# A minibinder against a flavin reductase family protein

The binder covered a surface of loops, strands and helices on a flavin reductase family protein from the TACK group of archaea. That surface mixed aromatic side chains with acidic and basic patches and exposed loop backbone.

Target sequence: MISNFINVEDDFYKLLHPKLTVLVVSIDENGKPNIMTCAWNMPVSEEPPLIAIAISPESYTHELILKTREFTINIPTIDMLKIIWTAGTRSGRKTDKIKLLNLKLIKSKTIKTPIINGCIGYLECKLNKVIEAGETSIIIGEVLAAYADKNAFKYGRWNINKVKLPLHLGSKYFTIPTQIKTP

Starting binder, a helical design of 90 residues: LDLTSGERRKVDRVARQGASATAEHAGDLAAYEPLYRLIKSAGEVLIAKLDPDSSEAVILAAIREAGVPLSESQKADHAQQVSDTLFDIQ

Predicted structure:
């Protein structure tokens, strides 16, 4: 039994993968948008409705969220992998990723931060709390609005026969959900 | 080079991976020292300068230039491992 196991301490967090991968949009004080890819996300609470993302305090996204206290979570599809990879591996301090990726942004319902045209689900968030956690910050957001493509999200869950959600494995490797199973 | 703390940890990890690979191959670190030095030095430059999409090919070319006694398959595996370590998302 032990002989069939290897040490993966350098990759310990990847044992919690695959992870649904999302696009975080934030804005500066003038409303100029920035995008960042985030696999390190989780639901936190139903009441109040809270989610969390874990991001580096050195990132541009961290700076923008702390200043403007709002952000959007945009749920992409697997065909957006180039967008996902580029937004996750380049700094918005150095590169205008919206322009580089030719992304179209549209108005959100409740906040100044826009959403990405072409995604299949959206969360509009205001900053609730910031928690230091080692080298990262946990950004907790209160969900002010949540909506999804009516053909992609039915009966309280993703219709994986219609949509291919990007699930991150690590580095450049992604997969998609394949089957619905019941107990 | 002006790397973030996260970027420096990735470079340090790549250097440790090179040291581990050297130990597996010989027991003679001097025979593999050019690869270790290349990986450590390249990690610092590559993460600051490389396009993530081309990094594996650039790393492989550098490994080939180092002249280490590895097969082409081993060189490709190392290049992939280095690139995968340097470029990730959170």
């Amino acid at each position: 039994m032990i002989s069939n196991f290897i040490n993966v301490e350098d990759d310990f967090y990847k044992l919690l993968h695959p992870k649904l991968t999302v696009l975080v949009v934030s804005i500066d004080e003038n409303g100029k948008p920035n995008i960042m890819t985030c696999a390190w996300n989780m639901p936190v609470s139903e009441e109040p409705p809270l989610i969390a993302i874990a991001i580096s305090p050195e990132s541009y996204t961290h700076e923008l969220i702390l200043k403007t206290r709002e952000f959007t979570i945009n749920i992409p599809t697997i065909d957006m992998l180039k967008i996902i990879w580029t937004a996750g591996t380049r700094s918005g301090r150095k590169t205008d990723k919206i322009k580089l990726l030719n992304l179209k942004l549209i108005k959100s319902k409740t906040i100044k931060t826009p959403i990405i045209n072409g995604c299949i689900g959206y969360l509009e968030c205001k900053l609730n709390k910031v928690i230091e956690a080692g080298e990262t910050s946990i950004i907790i957001g209160e969900v002010l609005a949540a909506y999804a493509d009516k053909n992609a999200f039915k009966y309280g869950r993703w219709n994986i026969n219609k949509v291919k959600l990007p699930l991150h494995l690590g580095s450049k490797y992604f997969t998609i959900p394949t089957q619905i199973k019941t107990p | 080079l002006d790397l973030t703390s996260g970027e420096r940890r990735k470079v340090d990890r790549v250097a440790r991976q090179g040291a581990s690979a050297t130990a597996e191959h010989a027991g003679d670190l001097a025979a593999y020292e050019p690869l270790y030095r290349l990986i450590k030095s390249a990690g610092e430059v590559l993460i600051a300068k490389l396009d993530p999409d081309s990094s594996e090919a650039v790393i492989l070319a550098a490994i080939r230039e180092a002249g280490v006694p590895l097969s082409e398959s081993q060189k490709a595996d190392h290049a992939q491992q280095v690139s995968d370590t340097l470029f990730d998302i959170q």

All structures and binding effects described here were computed, and none was measured.

## 1. T4→Y

In the presence of T4→Y, predicted binding to the target appeared diminished. T4, in the binder's N-terminal loop, had rested against target E58, whereas the tyrosine variant could not be placed reliably. The ring may have been too bulky, though no contacts were available to confirm that. The starting design remained the running best.

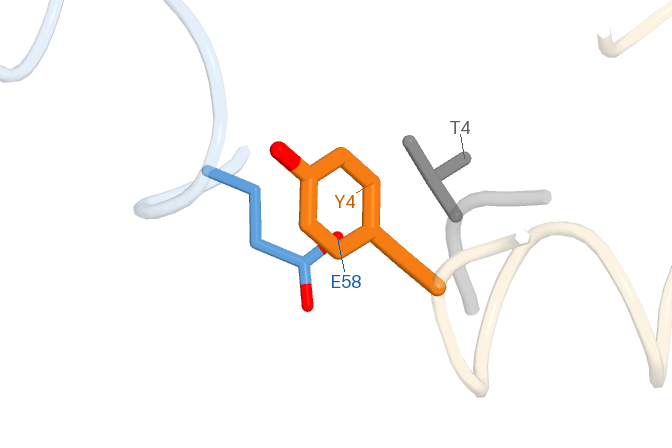
T4→Y beside target E58, with the old side chain in gray, the new one in orange and target residues in blue. Throughout, dashed lines are the polar contacts of just the one model drawn; the text goes by what most predictions agree on, which may be fewer bonds.

## 2. I89→S

Binding after I89→S was predicted to be reduced. In the binder's C-terminal tail, I89 had nestled among target T37, W85, G88 and F174. No dependable arrangement emerged with serine, which is probably too small and polar for that largely nonpolar pocket. Isoleucine stayed.

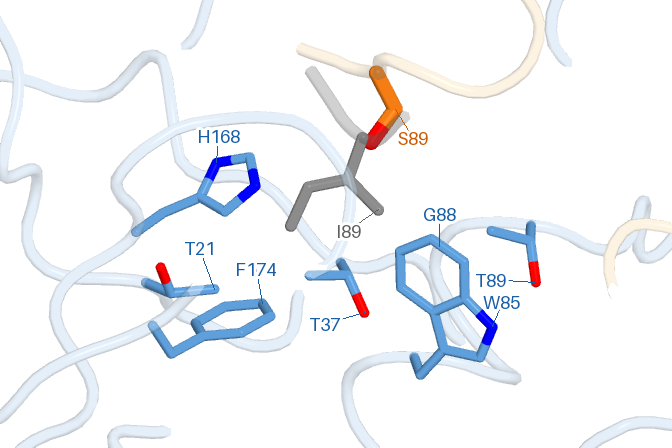
I89→S among target residues including T37, W85, G88, H168 and F174.

## 3. T85→K

According to the structural model, T85→K increased binding to the target. The threonine, in binder helix 4, had made no consistent contact, while the lysine just grazed target D10 and D11. A positive charge near these carboxylates may have helped even without a salt bridge.

Elsewhere, the backbone of binder G6 gained a hydrogen bond to target E58. Binder R13 traded its salt bridge with target D11 for one with E135, lost its hydrogen bond to the D10 backbone and no longer sat near the like charge of K14. The benefit could therefore have been partly indirect. This candidate became the running best.

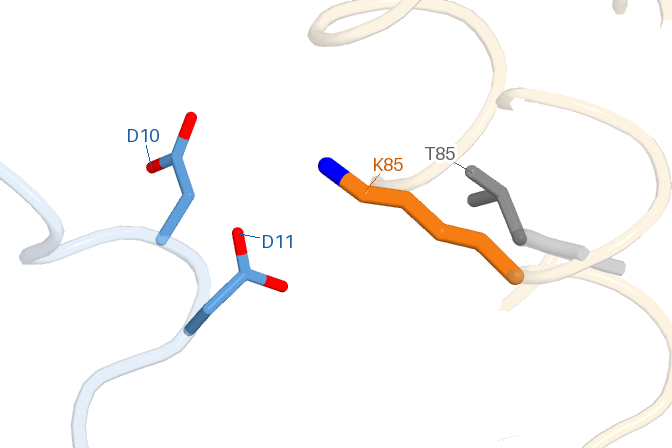
T85→K with target D10 and D11.

## 4. D84→Y

When the binder acquired D84→Y, the complex was predicted to be far less stable. From helix 4, D84 had lain against target S171 and Y173 and hydrogen-bonded to both, with its backbone also bonding to S171. The tyrosine variant had no trustworthy placement, suggesting that a large ring could not reproduce this compact polar fit. The change was dropped.

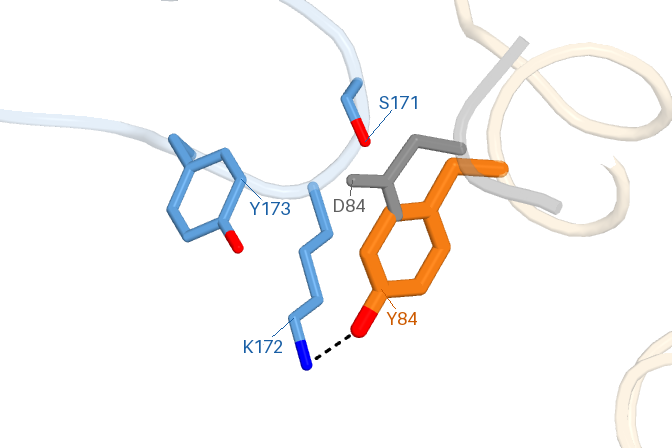
D84→Y with target S171, K172 and Y173.

## 5. S5→H

Once S5→H was made, the modelled interaction was preserved much as in the running best. Serine and histidine alike, in binder helix 1, only brushed target E58, so the side chain probably contributed little. Binder Q17 picked up a hydrogen bond to target D10 without evident benefit, and serine was kept.

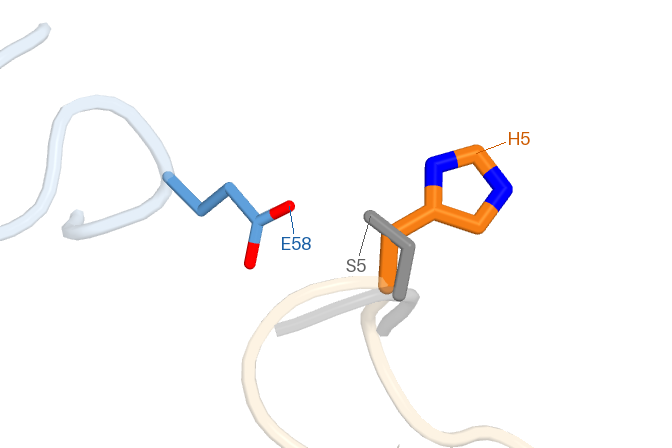
S5→H beside target E58.

## 6. G6→S

The G6→S variant seemed, in the prediction, to bind about as strongly as the running best. This helix 1 position kept its backbone hydrogen bond to target E58, and serine added some packing against the same residue. Either residue can supply a main-chain bond, which may explain the tolerance. Glycine stayed.

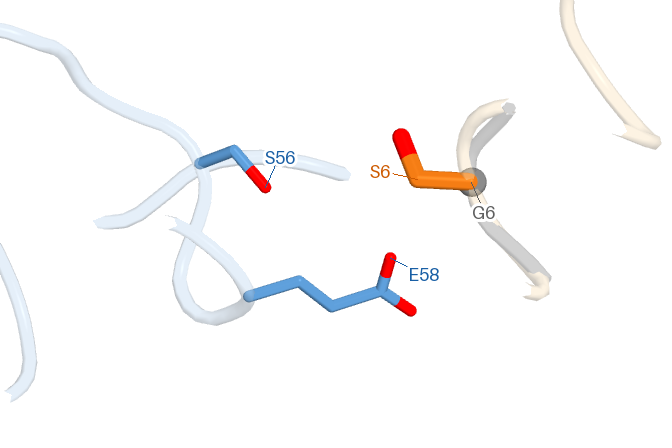
G6→S with target S56 and E58.

## 7. D88→Y

With D88→Y present, computed binding appeared greatly diminished. In the binder's tail, D88 had sat against target S171 and hydrogen-bonded to its backbone. The tyrosine variant could not be positioned with confidence. A short carboxylate suits a close approach to a loop's main chain, and the longer aromatic group presumably did not. The change was not kept.

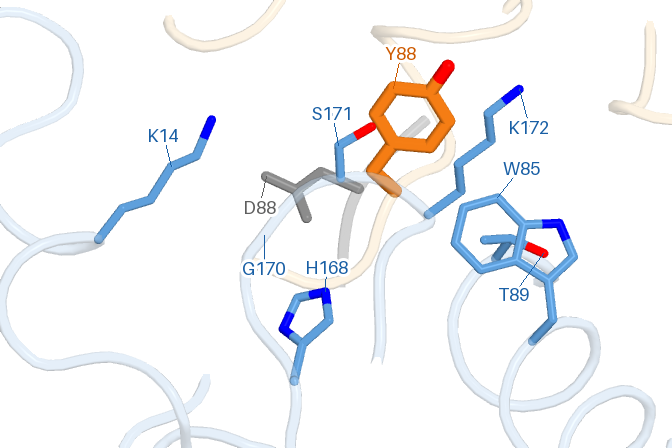
D88→Y with target residues including K14, W85, H168 and S171.

## 8. D88→H

After D88→H, predicted binding was sharply reduced. Again no reliable arrangement replaced the aspartate's hold on target S171. Histidine is smaller than tyrosine and can form hydrogen bonds, so this tail position seemed to need more than polarity, perhaps aspartate's charge, its compact shape or both. D88 was retained.

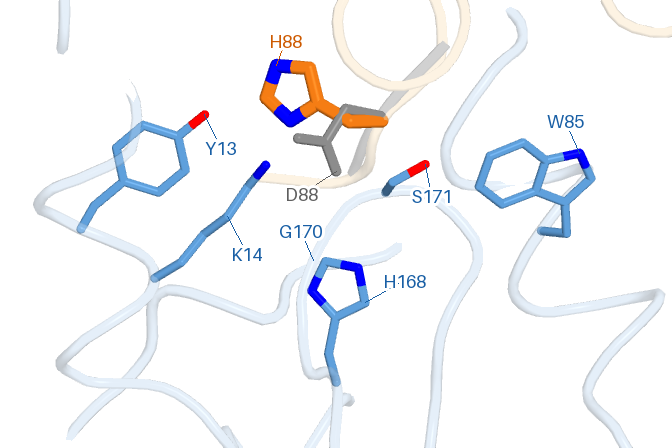
D88→H with target residues including Y13, K14, G170 and S171.

## 9. L50→E

In the structural model, L50→E greatly increased binding to the target. Leucine, in the loop between binder helices 2 and 3, had simply leaned on target R90. Glutamate kept that packing and added a salt bridge to R90 and a hydrogen bond to the backbone of target S91. Its methylenes plausibly stood in for leucine while its carboxylate satisfied the polar groups nearby.

New hydrogen bonds also ran from binder Q17 to target D10, and from the backbones of binder A48 and F87 to target K94 and S171, respectively. Binder I89 lost contact with target G88. This candidate, which also carried K85, became the running best.

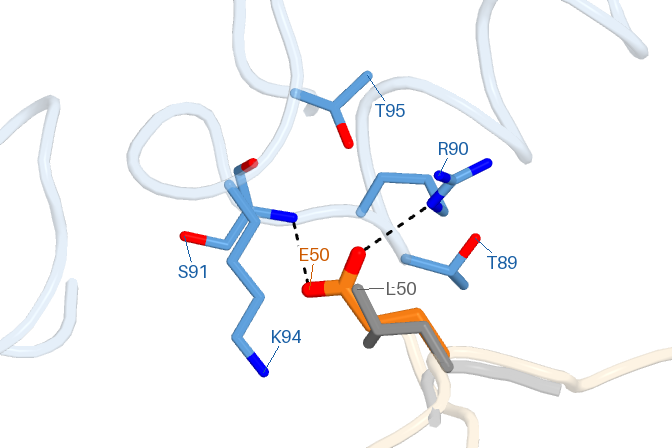
L50→E with target T89, R90, S91, K94 and T95.

## 10. E50→D

When the binder took on E50→D, the modelled complex was far less stable. The contacts in this loop did not explain the drop: aspartate kept the salt bridge to target R90 and the bond to the S91 backbone, and even added packing against S91 and K94 and a backbone hydrogen bond to R90.

Farther away, despite other gains, binder D84 lost its backbone bond to target S171 and both its hydrogen bond and packing with Y173. Perhaps the shorter acid reached its partners only by shifting the binder at the expense of helix 4. Glutamate stayed.

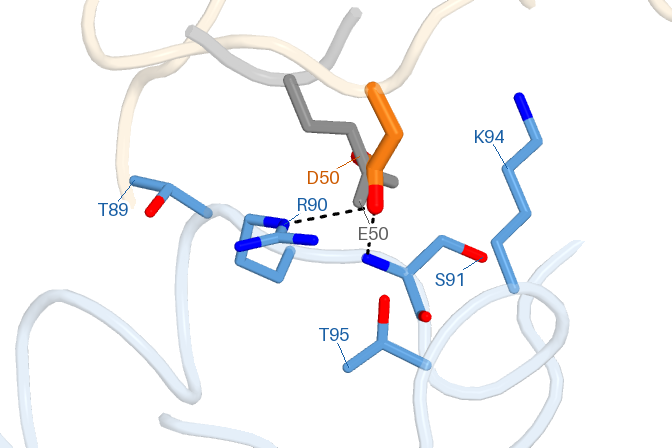
E50→D with target T89, R90, S91, K94 and T95.

## 11. E50→K

Once E50→K was made, the predicted interaction was severely undermined. Lysine only skimmed target T89 and R90, without glutamate's salt bridge or its bond to S91, and binder A48 lost its backbone bond to target K94. A positive side chain was probably unwelcome beside this basic loop. The running best was unchanged.

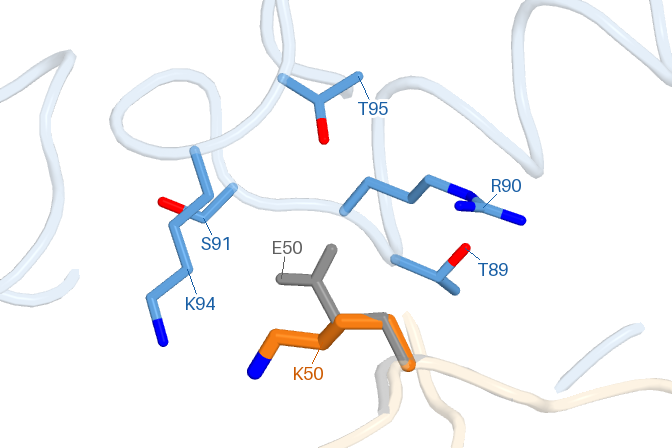
E50→K with target T89, R90, S91, K94 and T95.

## 12. Q17→Y

The Q17→Y variant was expected to bind about as strongly as the running best. Glutamine, in binder helix 1, had touched target D10 and hydrogen-bonded to it, whereas tyrosine made only glancing contact. Binder K85 meanwhile gained a salt bridge to target D11. Either that offset the loss or the glutamine's bond mattered little. The change was not carried forward.

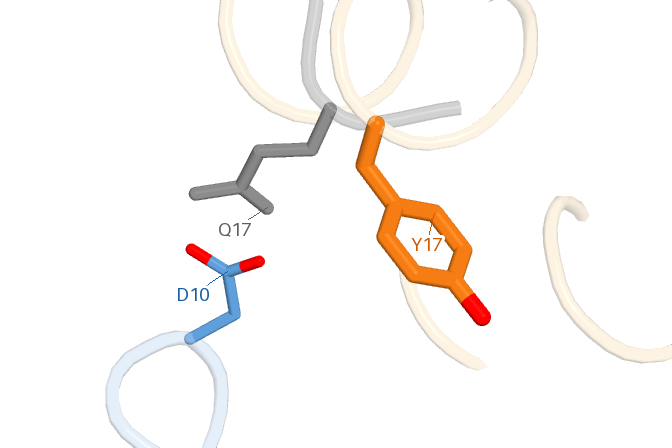
Q17→Y beside target D10.

## 13. S5→H

In the presence of S5→H, now on the design carrying E50, predicted binding appeared essentially unaffected. Both side chains again made only marginal contact with target E58, consistent with this part of helix 1 lying at the edge of the interface. Serine remained.

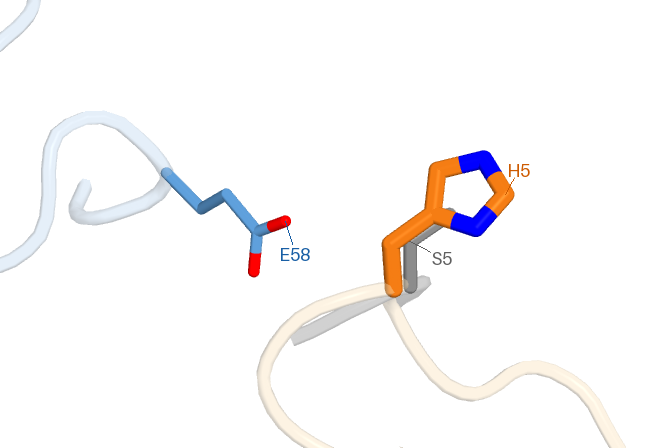
S5→H with target E58.

## 14. F87→V

Computed binding after F87→V was reduced. Valine kept this tail position's contact with target W85 and its backbone hydrogen bond to S171. Binder K85 even gained a salt bridge to target D10, and binder I89 regained target G88, so the contacts alone did not account for the loss. A phenyl ring probably covered the tryptophan better than valine could. Phenylalanine was kept.

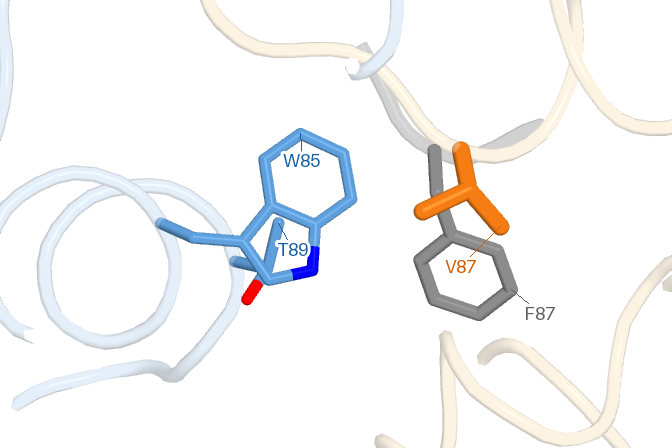
F87→V with target W85 and T89.

## 15. D84→Y

When the binder carrying E50 acquired D84→Y, the complex was predicted to be much less stable. This time the tyrosine could be placed, lying against target S171, K172 and Y173 and hydrogen-bonding to K172 and Y173. However, the aspartate's bonds to S171 were gone, as were those from binder Q80 to target Y173 and from the binder's F87 backbone to S171. The ring seemed to make its own contacts by disrupting those of helix 4 and the tail. The change was dropped.

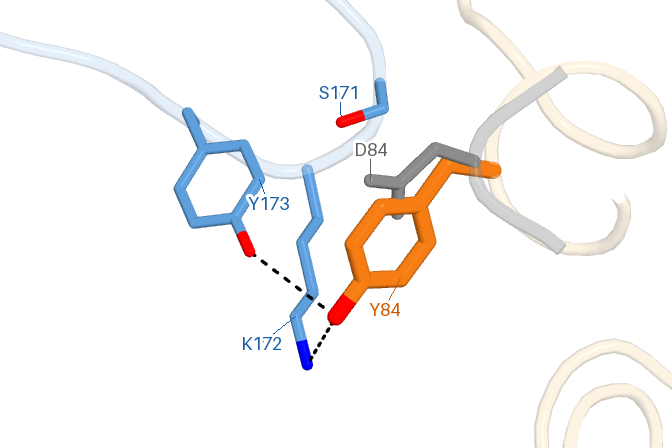
D84→Y beside target S171, K172 and Y173.

## The overall best design

Candidate 9, carrying T85→K and L50→E, was the best of the series and was predicted to bind far better than the starting design.

Final sequence: LDLTSGERRKVDRVARQGASATAEHAGDLAAYEPLYRLIKSAGEVLIAKEDPDSSEAVILAAIREAGVPLSESQKADHAQQVSDKLFDIQ

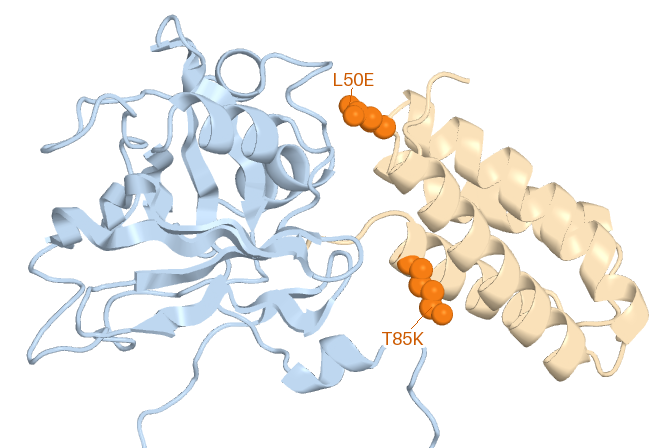
The whole final complex, with the target in pale blue, the binder in pale orange and the side chains from T85→K and L50→E as orange spheres.

## What this target wants from a binder

The predictions favored charges matched to the local surface. Binder position 50 did best with glutamate against target R90 and S91, while leucine, lysine and even the shorter aspartate all fared far worse. At binder position 85, lysine was preferred to threonine near target D10 and D11.

In helix 4 and the tail, the predictions favored compact aspartates at 84 and 88 against the target loop around S171, phenylalanine at 87 against target W85, and isoleucine at 89 among target T37, W85, H168 and F174. Binder Q90 also bonded to the backbone of target A39 and W40, although it was never varied.

The changes to avoid, by these predictions, were tyrosine at binder positions 4, 84 and 88, histidine at 88, and the smaller valine at 87 or serine at 89. Positions 5, 6 and 17 tolerated the changes tried but gained nothing from them. Added contacts did not rescue candidates that disturbed the hydrogen bonds to target S171 and Y173, so the predictions favored keeping that network intact.